# Nanobody substitutions against a Bdellovibrionales four-helix bundle protein

Target, a four-helix bundle protein from Bdellovibrionales (possibly one domain of it): MIEKFDAFVLAKEFYDKSKYLKLPPFLKDQLLRASSSIALNLAEGSGKRTLEDQRRFYSIAFGSLRECQAILMLENINDPNLIKMADRLGAMLFKLSRSKTEKTDRKQ

Starting nanobody, numbered sequentially along the chain: EVQLVESGGGLVQAGGSLRLFCAASGFLLSDYPTAWLRQAPGKRREWVALILVSGTKLYADSVKDRFTISRDNAKNTVSLQMNSLKPEDTAIYFCARLGDYGKFLWGQGTQVTVSS

Predicted complex (target, then binder):
Amino acid sequence: MIEKFDAFVLAKEFYDKSKYLKLPPFLKDQLLRASSSIALNLAEGSGKRTLEDQRRFYSIAFGSLRECQAILMLENINDPNLIKMADRLGAMLFKLSRSKTEKTDRKQ
Amino acid sequence: EVQLVESGGGLVQAGGSLRLFCAASGFLLSDYPTAWLRQAPGKRREWVALILVSGTKLYADSVKDRFTISRDNAKNTVSLQMNSLKPEDTAIYFCARLGDYGKFLWGQGTQVTVSS
Repeated sequence: MIEKFDAFVLAKEFYDKSKYLKLPPFLKDQLLRASSSIALNLAEGSGKRTLEDQRRFYSIAFGSLRECQAILMLENINDPNLIKMADRLGAMLFKLSRSKTEKTDRKQ
Repeated sequence: EVQLVESGGGLVQAGGSLRLFCAASGFLLSDYPTAWLRQAPGKRREWVALILVSGTKLYADSVKDRFTISRDNAKNTVSLQMNSLKPEDTAIYFCARLGDYGKFLWGQGTQVTVSS
């Protein structure tokens, strides 16, 4: 839950910064759809009851981040803060999309 | 080992067609955006086609309506169908795995030569 919220906040910040990039209109449109998809799929996944359903949406979010990185790379966008945000977001999404079988903890 | 291998290059007459293939090993192409790039003699490497994880396809203006990128997830390959080839399309063509700034993966390239 806390990891999902941290990833959501970072995804929102990444989307907000992406809005100000100078790109050809067709790539800008794709970038904004992909970057908003990260946050939206994190939110959708966090509302699912099963780990399998959660992982499905987190995998979509991770794919959307890779789309964003591809566009930024091909267009030579070298903003160090944006790159760091994408790298950190990627690490979070990789873990969430590939989460291991949830260990059952008995609360005392 | 993580690897991309391009094939299908060769010599073709102007107006002709050619299909390039990119085979991946060690990872699934369906998990990453994949691009075709090309480098003509004395020029910078430029992207020509991109297929996103979603399956969305994007093209540079110079090849739009002539080139088609496709992904075959069962064979773990990406291909580039090139129609109506022009001498200006002469270049080394590279397949690239994208989507991670610190983990670029490139193939060795395949030569395409279009004669007039």

All structures and binding changes here were predicted by a computer model, and none was measured.

## Asp31→Gln

In the starting nanobody, the first template, Asp31 of CDR1 hydrogen-bonded through the backbone to target Arg66. The mutant scored below the template and had no reliable docked structure. A backbone bond does not require aspartate, so the contact alone did not explain the loss.

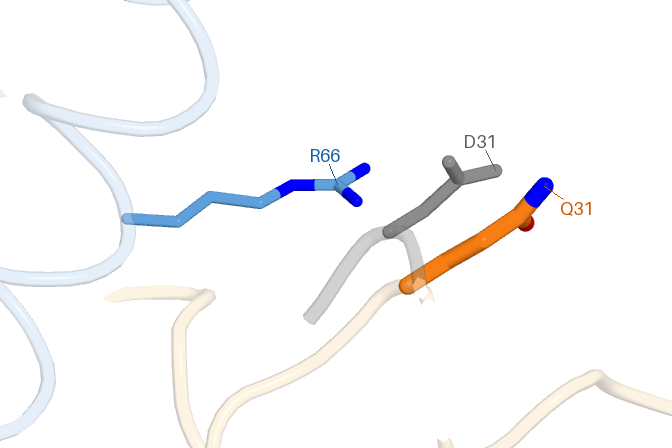
Asp31→Gln beside target Arg66, with the old side chain gray, the new one orange and target residues blue. The close-ups each come from a single predicted structure, whose polar contacts are dashed; some don't hold up in repeat predictions, and the text doesn't count them.

## Tyr59→Leu + Tyr101→Phe

Tyr59 in CDR2 grazed target Phe26, while Tyr101 in CDR3 lay against target Gln69, Leu72, Met73 and Ile83. The pair was computed to be favorable and became the template. Leu59 remained peripheral, but Phe101 packed on a different patch, target Asp87, Gly90 and Ala91. Binder Ser54 gained a hydrogen bond to target Glu67. Losing the hydroxyl may have let the ring relocate, although this mutant could not separate the two substitutions.

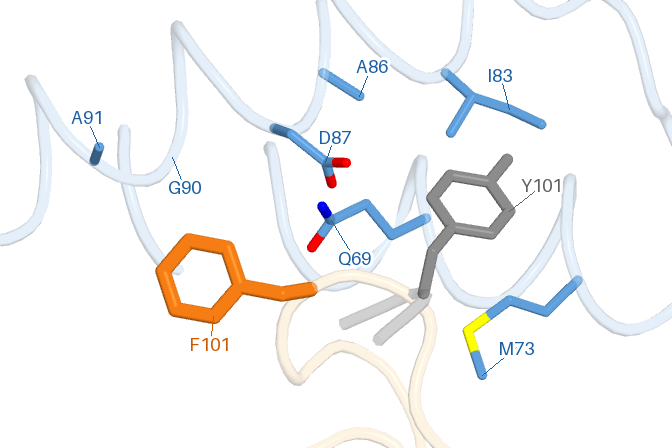
Tyr101→Phe with target Gln69, Met73, Ile83, Asp87, Gly90 and Ala91.

## Phe104→Leu

Phe104 in CDR3 rested on target Met73. With leucine there, the mutant scored far below the template, and the model could not place it with confidence. CDR3, as arranged in this template, may have depended on the larger ring for support.

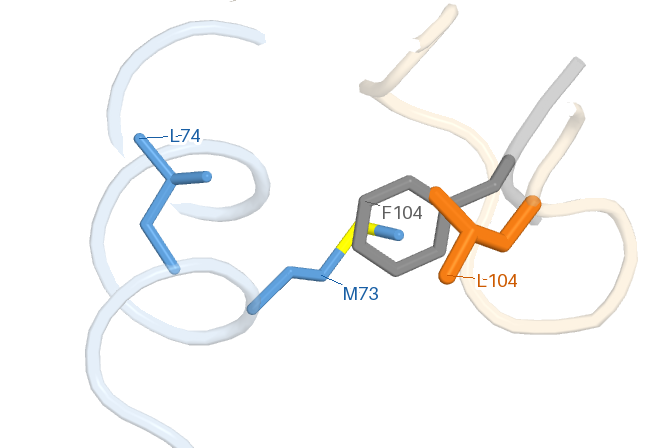
Phe104→Leu near target Met73 and Leu74.

## Phe101→Tyr

This substitution restored the hydroxyl to the ring that packed on target Asp87, Gly90 and Ala91. It was computed to be strongly unfavorable, leaving no dependable complex. Phenylalanine therefore mattered in this template, perhaps because its snug site had no room for a polar tip.

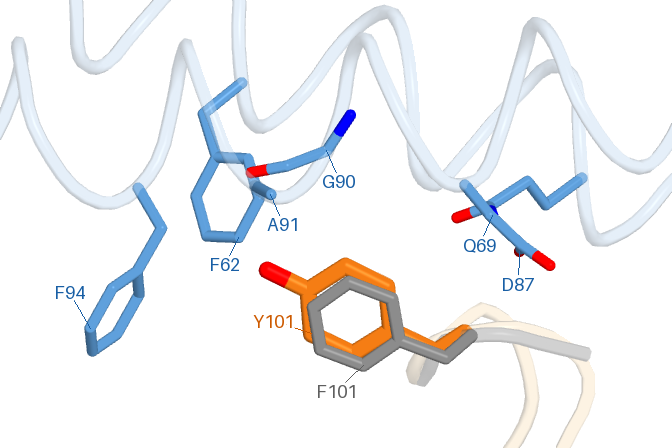
Phe101→Tyr with target Phe62, Gln69, Asp87, Gly90, Ala91 and Phe94.

## Leu50→Met + Gly99→Asn

Leu50 in CDR2 packed against target Leu74, and Gly99 in CDR3 lightly brushed target Arg66, Gln69 and Met73. The double mutant scored well below the template, with its placement uncertain. Either a looser fit on Leu74 or reduced loop freedom could have been responsible.

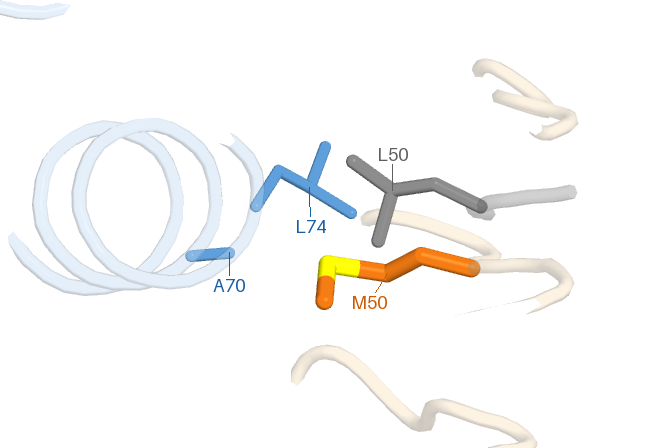
Leu50→Met near target Ala70 and Leu74.

## Leu98→Met

Leu98 in CDR3 covered a nonpolar patch formed by target Ala70, Met73 and Leu74. Methionine was computed to be unfavorable. It reached the same three residues, and binder Pro33 picked up target Glu67, but binder Ser54 lost its hydrogen bond to that glutamate. The longer, more flexible chain may have seated the nanobody slightly differently.

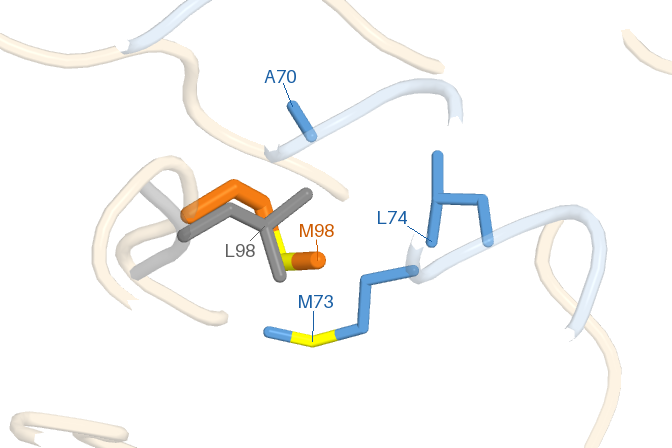
Leu98→Met against target Ala70, Met73 and Leu74.

## Leu98→Ser

Serine replaced the leucine lying over target Ala70, Met73 and Leu74. This mutant scored far below the template and yielded no trustworthy binding mode. A small polar side chain probably left the hydrophobic patch poorly covered.

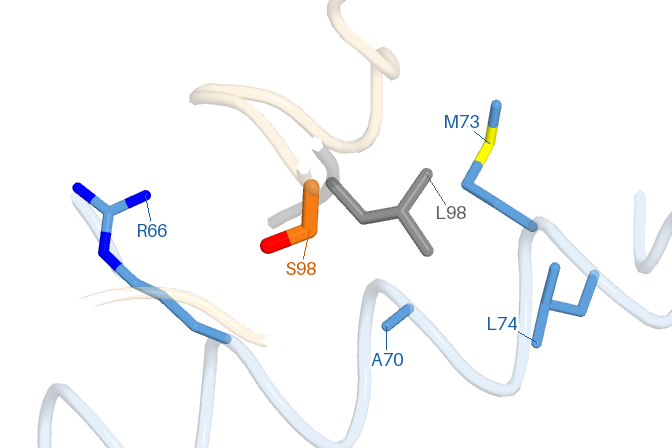
Leu98→Ser with target Arg66, Ala70, Met73 and Leu74.

## Leu98→His

The same leucine, on target Ala70, Met73 and Leu74, was exchanged for histidine. The substitution was computed to be very unfavorable, and the docking was unreliable. Histidine supplied bulk, but its ring nitrogens would likely have found few partners on this nonpolar surface.

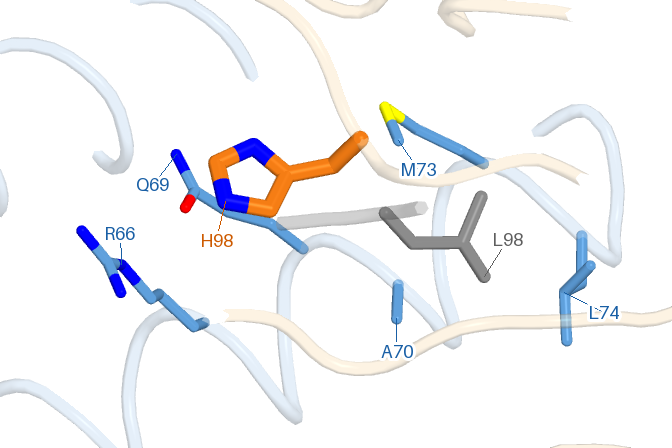
Leu98→His with target Arg66, Gln69, Ala70, Met73 and Leu74.

## Asp31→Ser + Leu98→Ile

Binder Asp31 had the backbone bond to target Arg66, and Leu98 held target Ala70, Met73 and Leu74. Together the substitutions scored far below the template, without a credible complex. Isoleucine kept the hydrophobicity but branches nearer the backbone, which may have fitted poorly. The loss of the aspartate could also have contributed.

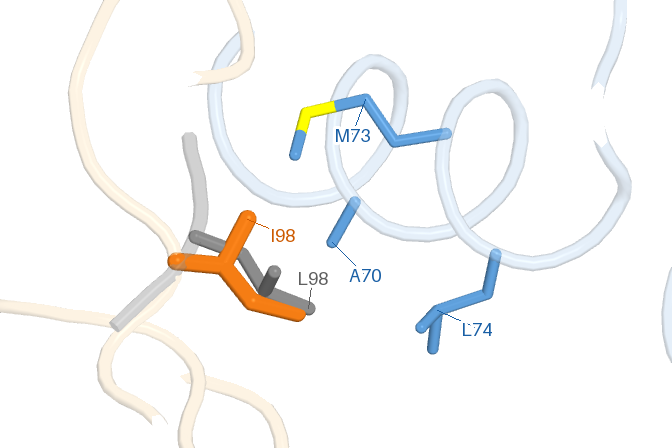
Leu98→Ile near target Ala70, Met73 and Leu74.

## Leu52→Thr + Phe104→Trp

Leu52 in CDR2 lay against target Gln30 and Glu67, and Phe104 against target Met73. The combination was computed to be highly unfavorable, and no convincing arrangement emerged. Threonine may have been too short to reach its neighbors, or tryptophan too large for its site.

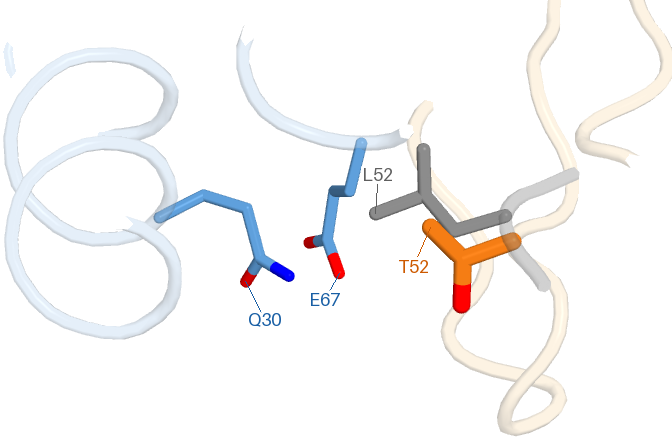
Leu52→Thr near target Gln30 and Glu67.

## Gly102→Asp

Gly102 in CDR3 made only a glancing contact with target Met73. Aspartate scored far below the template and left the position of the nanobody unresolved. It may have put a charge against a nonpolar surface or disturbed a turn that needed glycine.

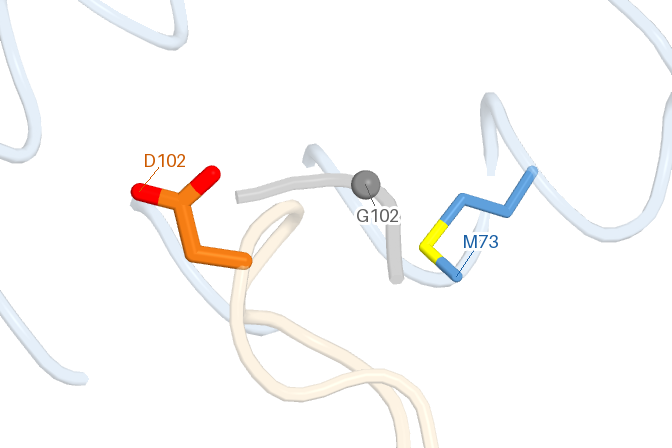
Gly102→Asp near target Met73, with the mutant laid onto the template's pose.

## Leu98→Pro + Phe101→Tyr

Leu98 sat on target Ala70, Met73 and Leu74, and Phe101 on target Asp87, Gly90 and Ala91. This mutant scored above the template and replaced it.

Pro98 packed on target Arg66, Gln69, Ala70 and Met73, while Tyr101 formed a backbone hydrogen bond to target Asp87. Binder Leu37 and Phe104 now reached target Leu74. In exchange, binder Asp31 and Ser54 lost their hydrogen bonds, binder Trp47 left target Leu27, and binder Asp100 came near the like charge of target Asp87.

Tyr101 alone had been strongly unfavorable in the same template, so proline made the difference between those two mutants. Its compact, nonpolar ring restricts the backbone and probably reshaped CDR3 in a way that accommodated tyrosine.

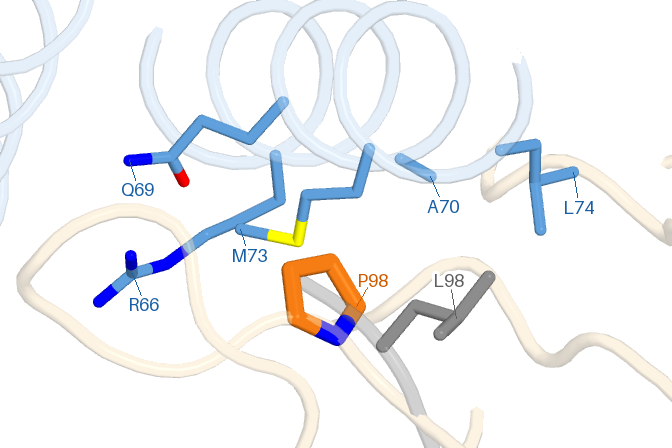
Leu98→Pro with target Arg66, Gln69, Ala70, Met73 and Leu74.

## Tyr32→Gln + Pro33→Lys

In CDR1, Tyr32 packed on target Arg66, and Pro33 on target Arg66, Glu67 and Ala70. The pair was computed to be strongly unfavorable and gave no reliable structure. It removed two rings from the interface and brought a positive charge near the arginine, any of which could have been costly.

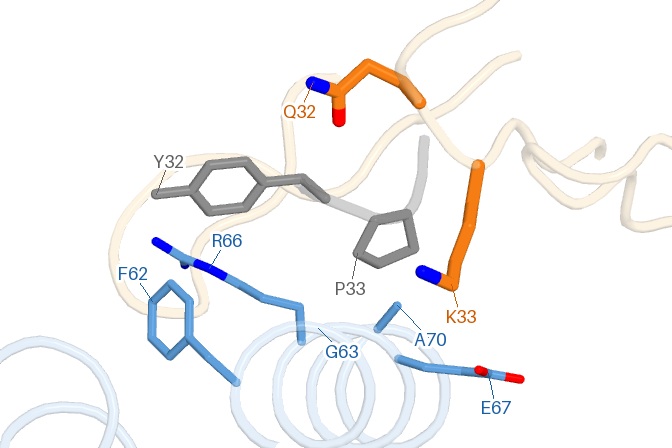
Tyr32→Gln and Pro33→Lys with target Phe62, Gly63, Arg66, Glu67 and Ala70.

## Leu52→Gln

Leu52 spanned target Gln30 and Glu67. Glutamine was computed to be favorable and was carried forward in the template. It packed on Glu67 alone, while binder Ser54 regained its hydrogen bond to that residue. Binder Trp47 returned to target Leu27, although binder Ala35 drew back from target Leu74. A long, neutral amide plausibly suited this polar surface better than a hydrocarbon did.

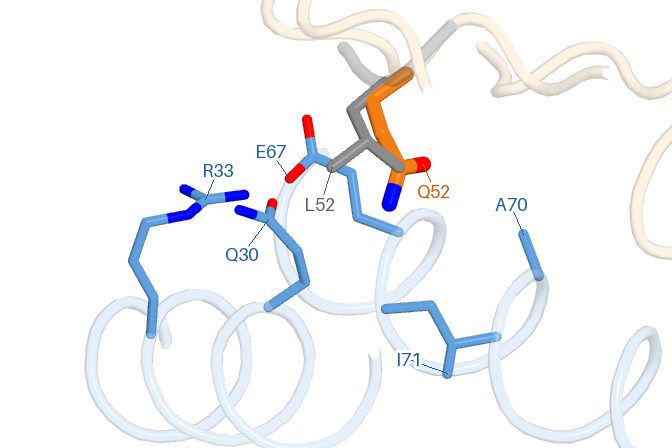
Leu52→Gln with target Gln30, Arg33, Glu67, Ala70 and Ile71.

## Tyr101→Lys

Tyr101 was linked to target Asp87 by a backbone hydrogen bond. The lysine mutant scored about level with the template, which was kept. The bond persisted and no salt bridge appeared, suggesting that the side chain mattered little once Pro98 was present.

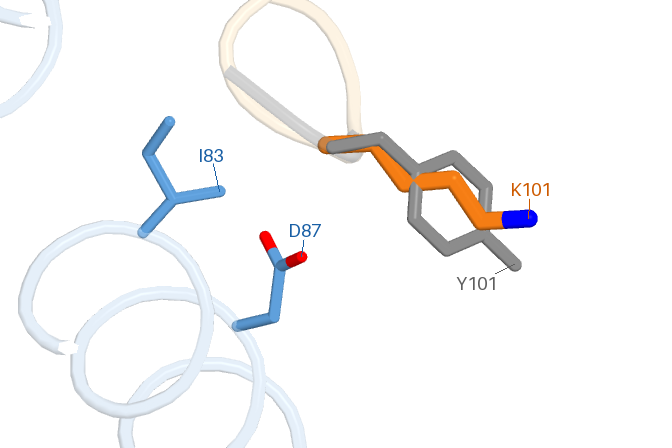
Tyr101→Lys near target Ile83 and Asp87.

## Asp31→Gly + Ala35→Leu

In this template's CDR1, Asp31 only skimmed target Arg66, and Ala35 only skimmed target Leu74. The mutant scored below the template. Gly31 brushed target Gly63 and Arg66, and Leu35 packed on Leu74. Binder Leu58 gained target Phe26, and binder Asp100 formed a salt bridge with Arg66. However, binder Trp47 lost its packing on target Phe26 and Leu27 and its hydrogen bond to target Glu75. The added bulk at 35 may have displaced the tryptophan, though the glycine's share was unknown.

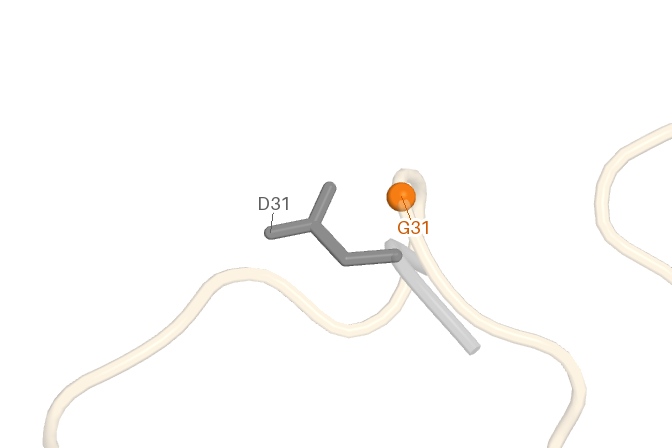
Asp31→Gly, with no target residue close enough to be drawn.

## Gly99→Leu

Gly99 had a marginal contact with target Met73. The substitution was computed to be unfavorable. Leu99 merely grazed target Arg66 and Gln69. Binder Ala35 gained target Leu74 and binder Asp100 paired with Arg66, but binder Pro33 lost target Glu67 and Pro98 lost Met73. Leucine apparently shifted the loop while burying little surface of its own.

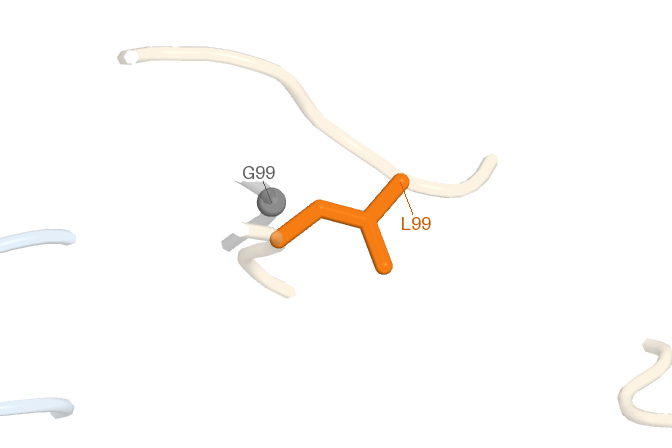
Gly99→Leu, with no target residue near enough to be shown.

## Phe104→Leu

Phe104 now lay across both target Met73 and Leu74. Leucine scored above the template, and this mutant took its place. Leu104 kept Met73, binder Ala35 packed on Leu74, and binder Tyr32 hydrogen-bonded to target Arg66. The same substitution had been strongly unfavorable before Pro98, Tyr101 and Gln52 were in place. With CDR3 rearranged, the smaller side chain may have let CDR1 settle closer.

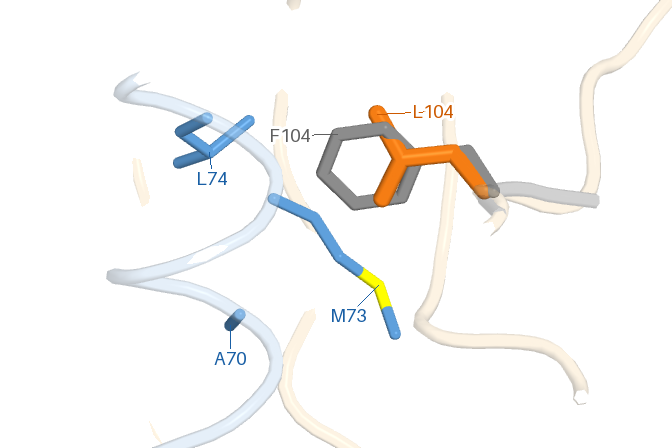
Phe104→Leu with target Ala70, Met73 and Leu74.

## Val53→Ile

Val53 in CDR2 packed on target Gly63 and Glu67 and made a backbone hydrogen bond to the latter. Isoleucine was computed to be roughly neutral, and the template stayed unchanged. It preserved those contacts, while binder Ser54 lost a hydrogen bond to Glu67. The extra carbon seemed to add nothing useful.

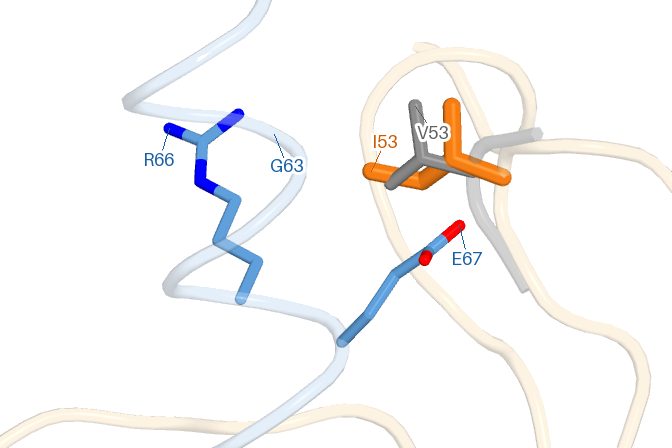
Val53→Ile with target Gly63, Arg66 and Glu67.

## The final design

The best design carried Leu52→Gln + Tyr59→Leu + Leu98→Pro + Phe104→Leu, with position 101 back at its original tyrosine. It scored far above the starting nanobody, and its interface was predicted with confidence.

Final sequence: EVQLVESGGGLVQAGGSLRLFCAASGFLLSDYPTAWLRQAPGKRREWVALIQVSGTKLLADSVKDRFTISRDNAKNTVSLQMNSLKPEDTAIYFCARPGDYGKLLWGQGTQVTVSS

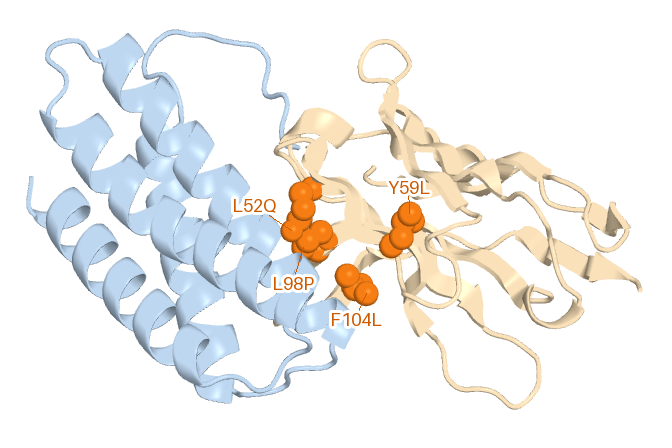
The whole final complex, with the target pale blue, the binder pale orange and side chains that differ from the start as orange spheres.

## What the target wants from a binder

The predictions favored close, nonpolar coverage of the helical patch at target Ala70, Met73 and Leu74. Binder Pro98 and Leu104 covered Met73, while Ala35, Leu37, Trp47 and Leu50 surrounded Leu74. Framework Trp47 also reached target Phe26, Leu27 and Glu75, so a large aromatic able to hydrogen-bond appeared worth preserving there.

At the charged end of the site, the modelled interface relied on binder Asp31, Tyr32 and Pro33 around target Arg66, and on Gln52, Val53 and Ser54 around target Glu67. The predictions favored a neutral amide at binder position 52 and accepted either valine or isoleucine at 53. Position 101 tolerated tyrosine or lysine once Pro98 was present, and Leu59 had no demonstrated benefit of its own.

They argued against polar or long, flexible side chains at binder position 98, and against replacing Gly99 or Gly102. Every mutant that altered Asp31 or the CDR1 rings also scored lower, though most carried two substitutions. A new salt bridge to target Arg66 did not rescue mutants that lost packing elsewhere. Predicted preferences at 101 and 104 depended on the surrounding sequence, so leucine at 104 is best taken together with the Pro98 loop in which it was favorable.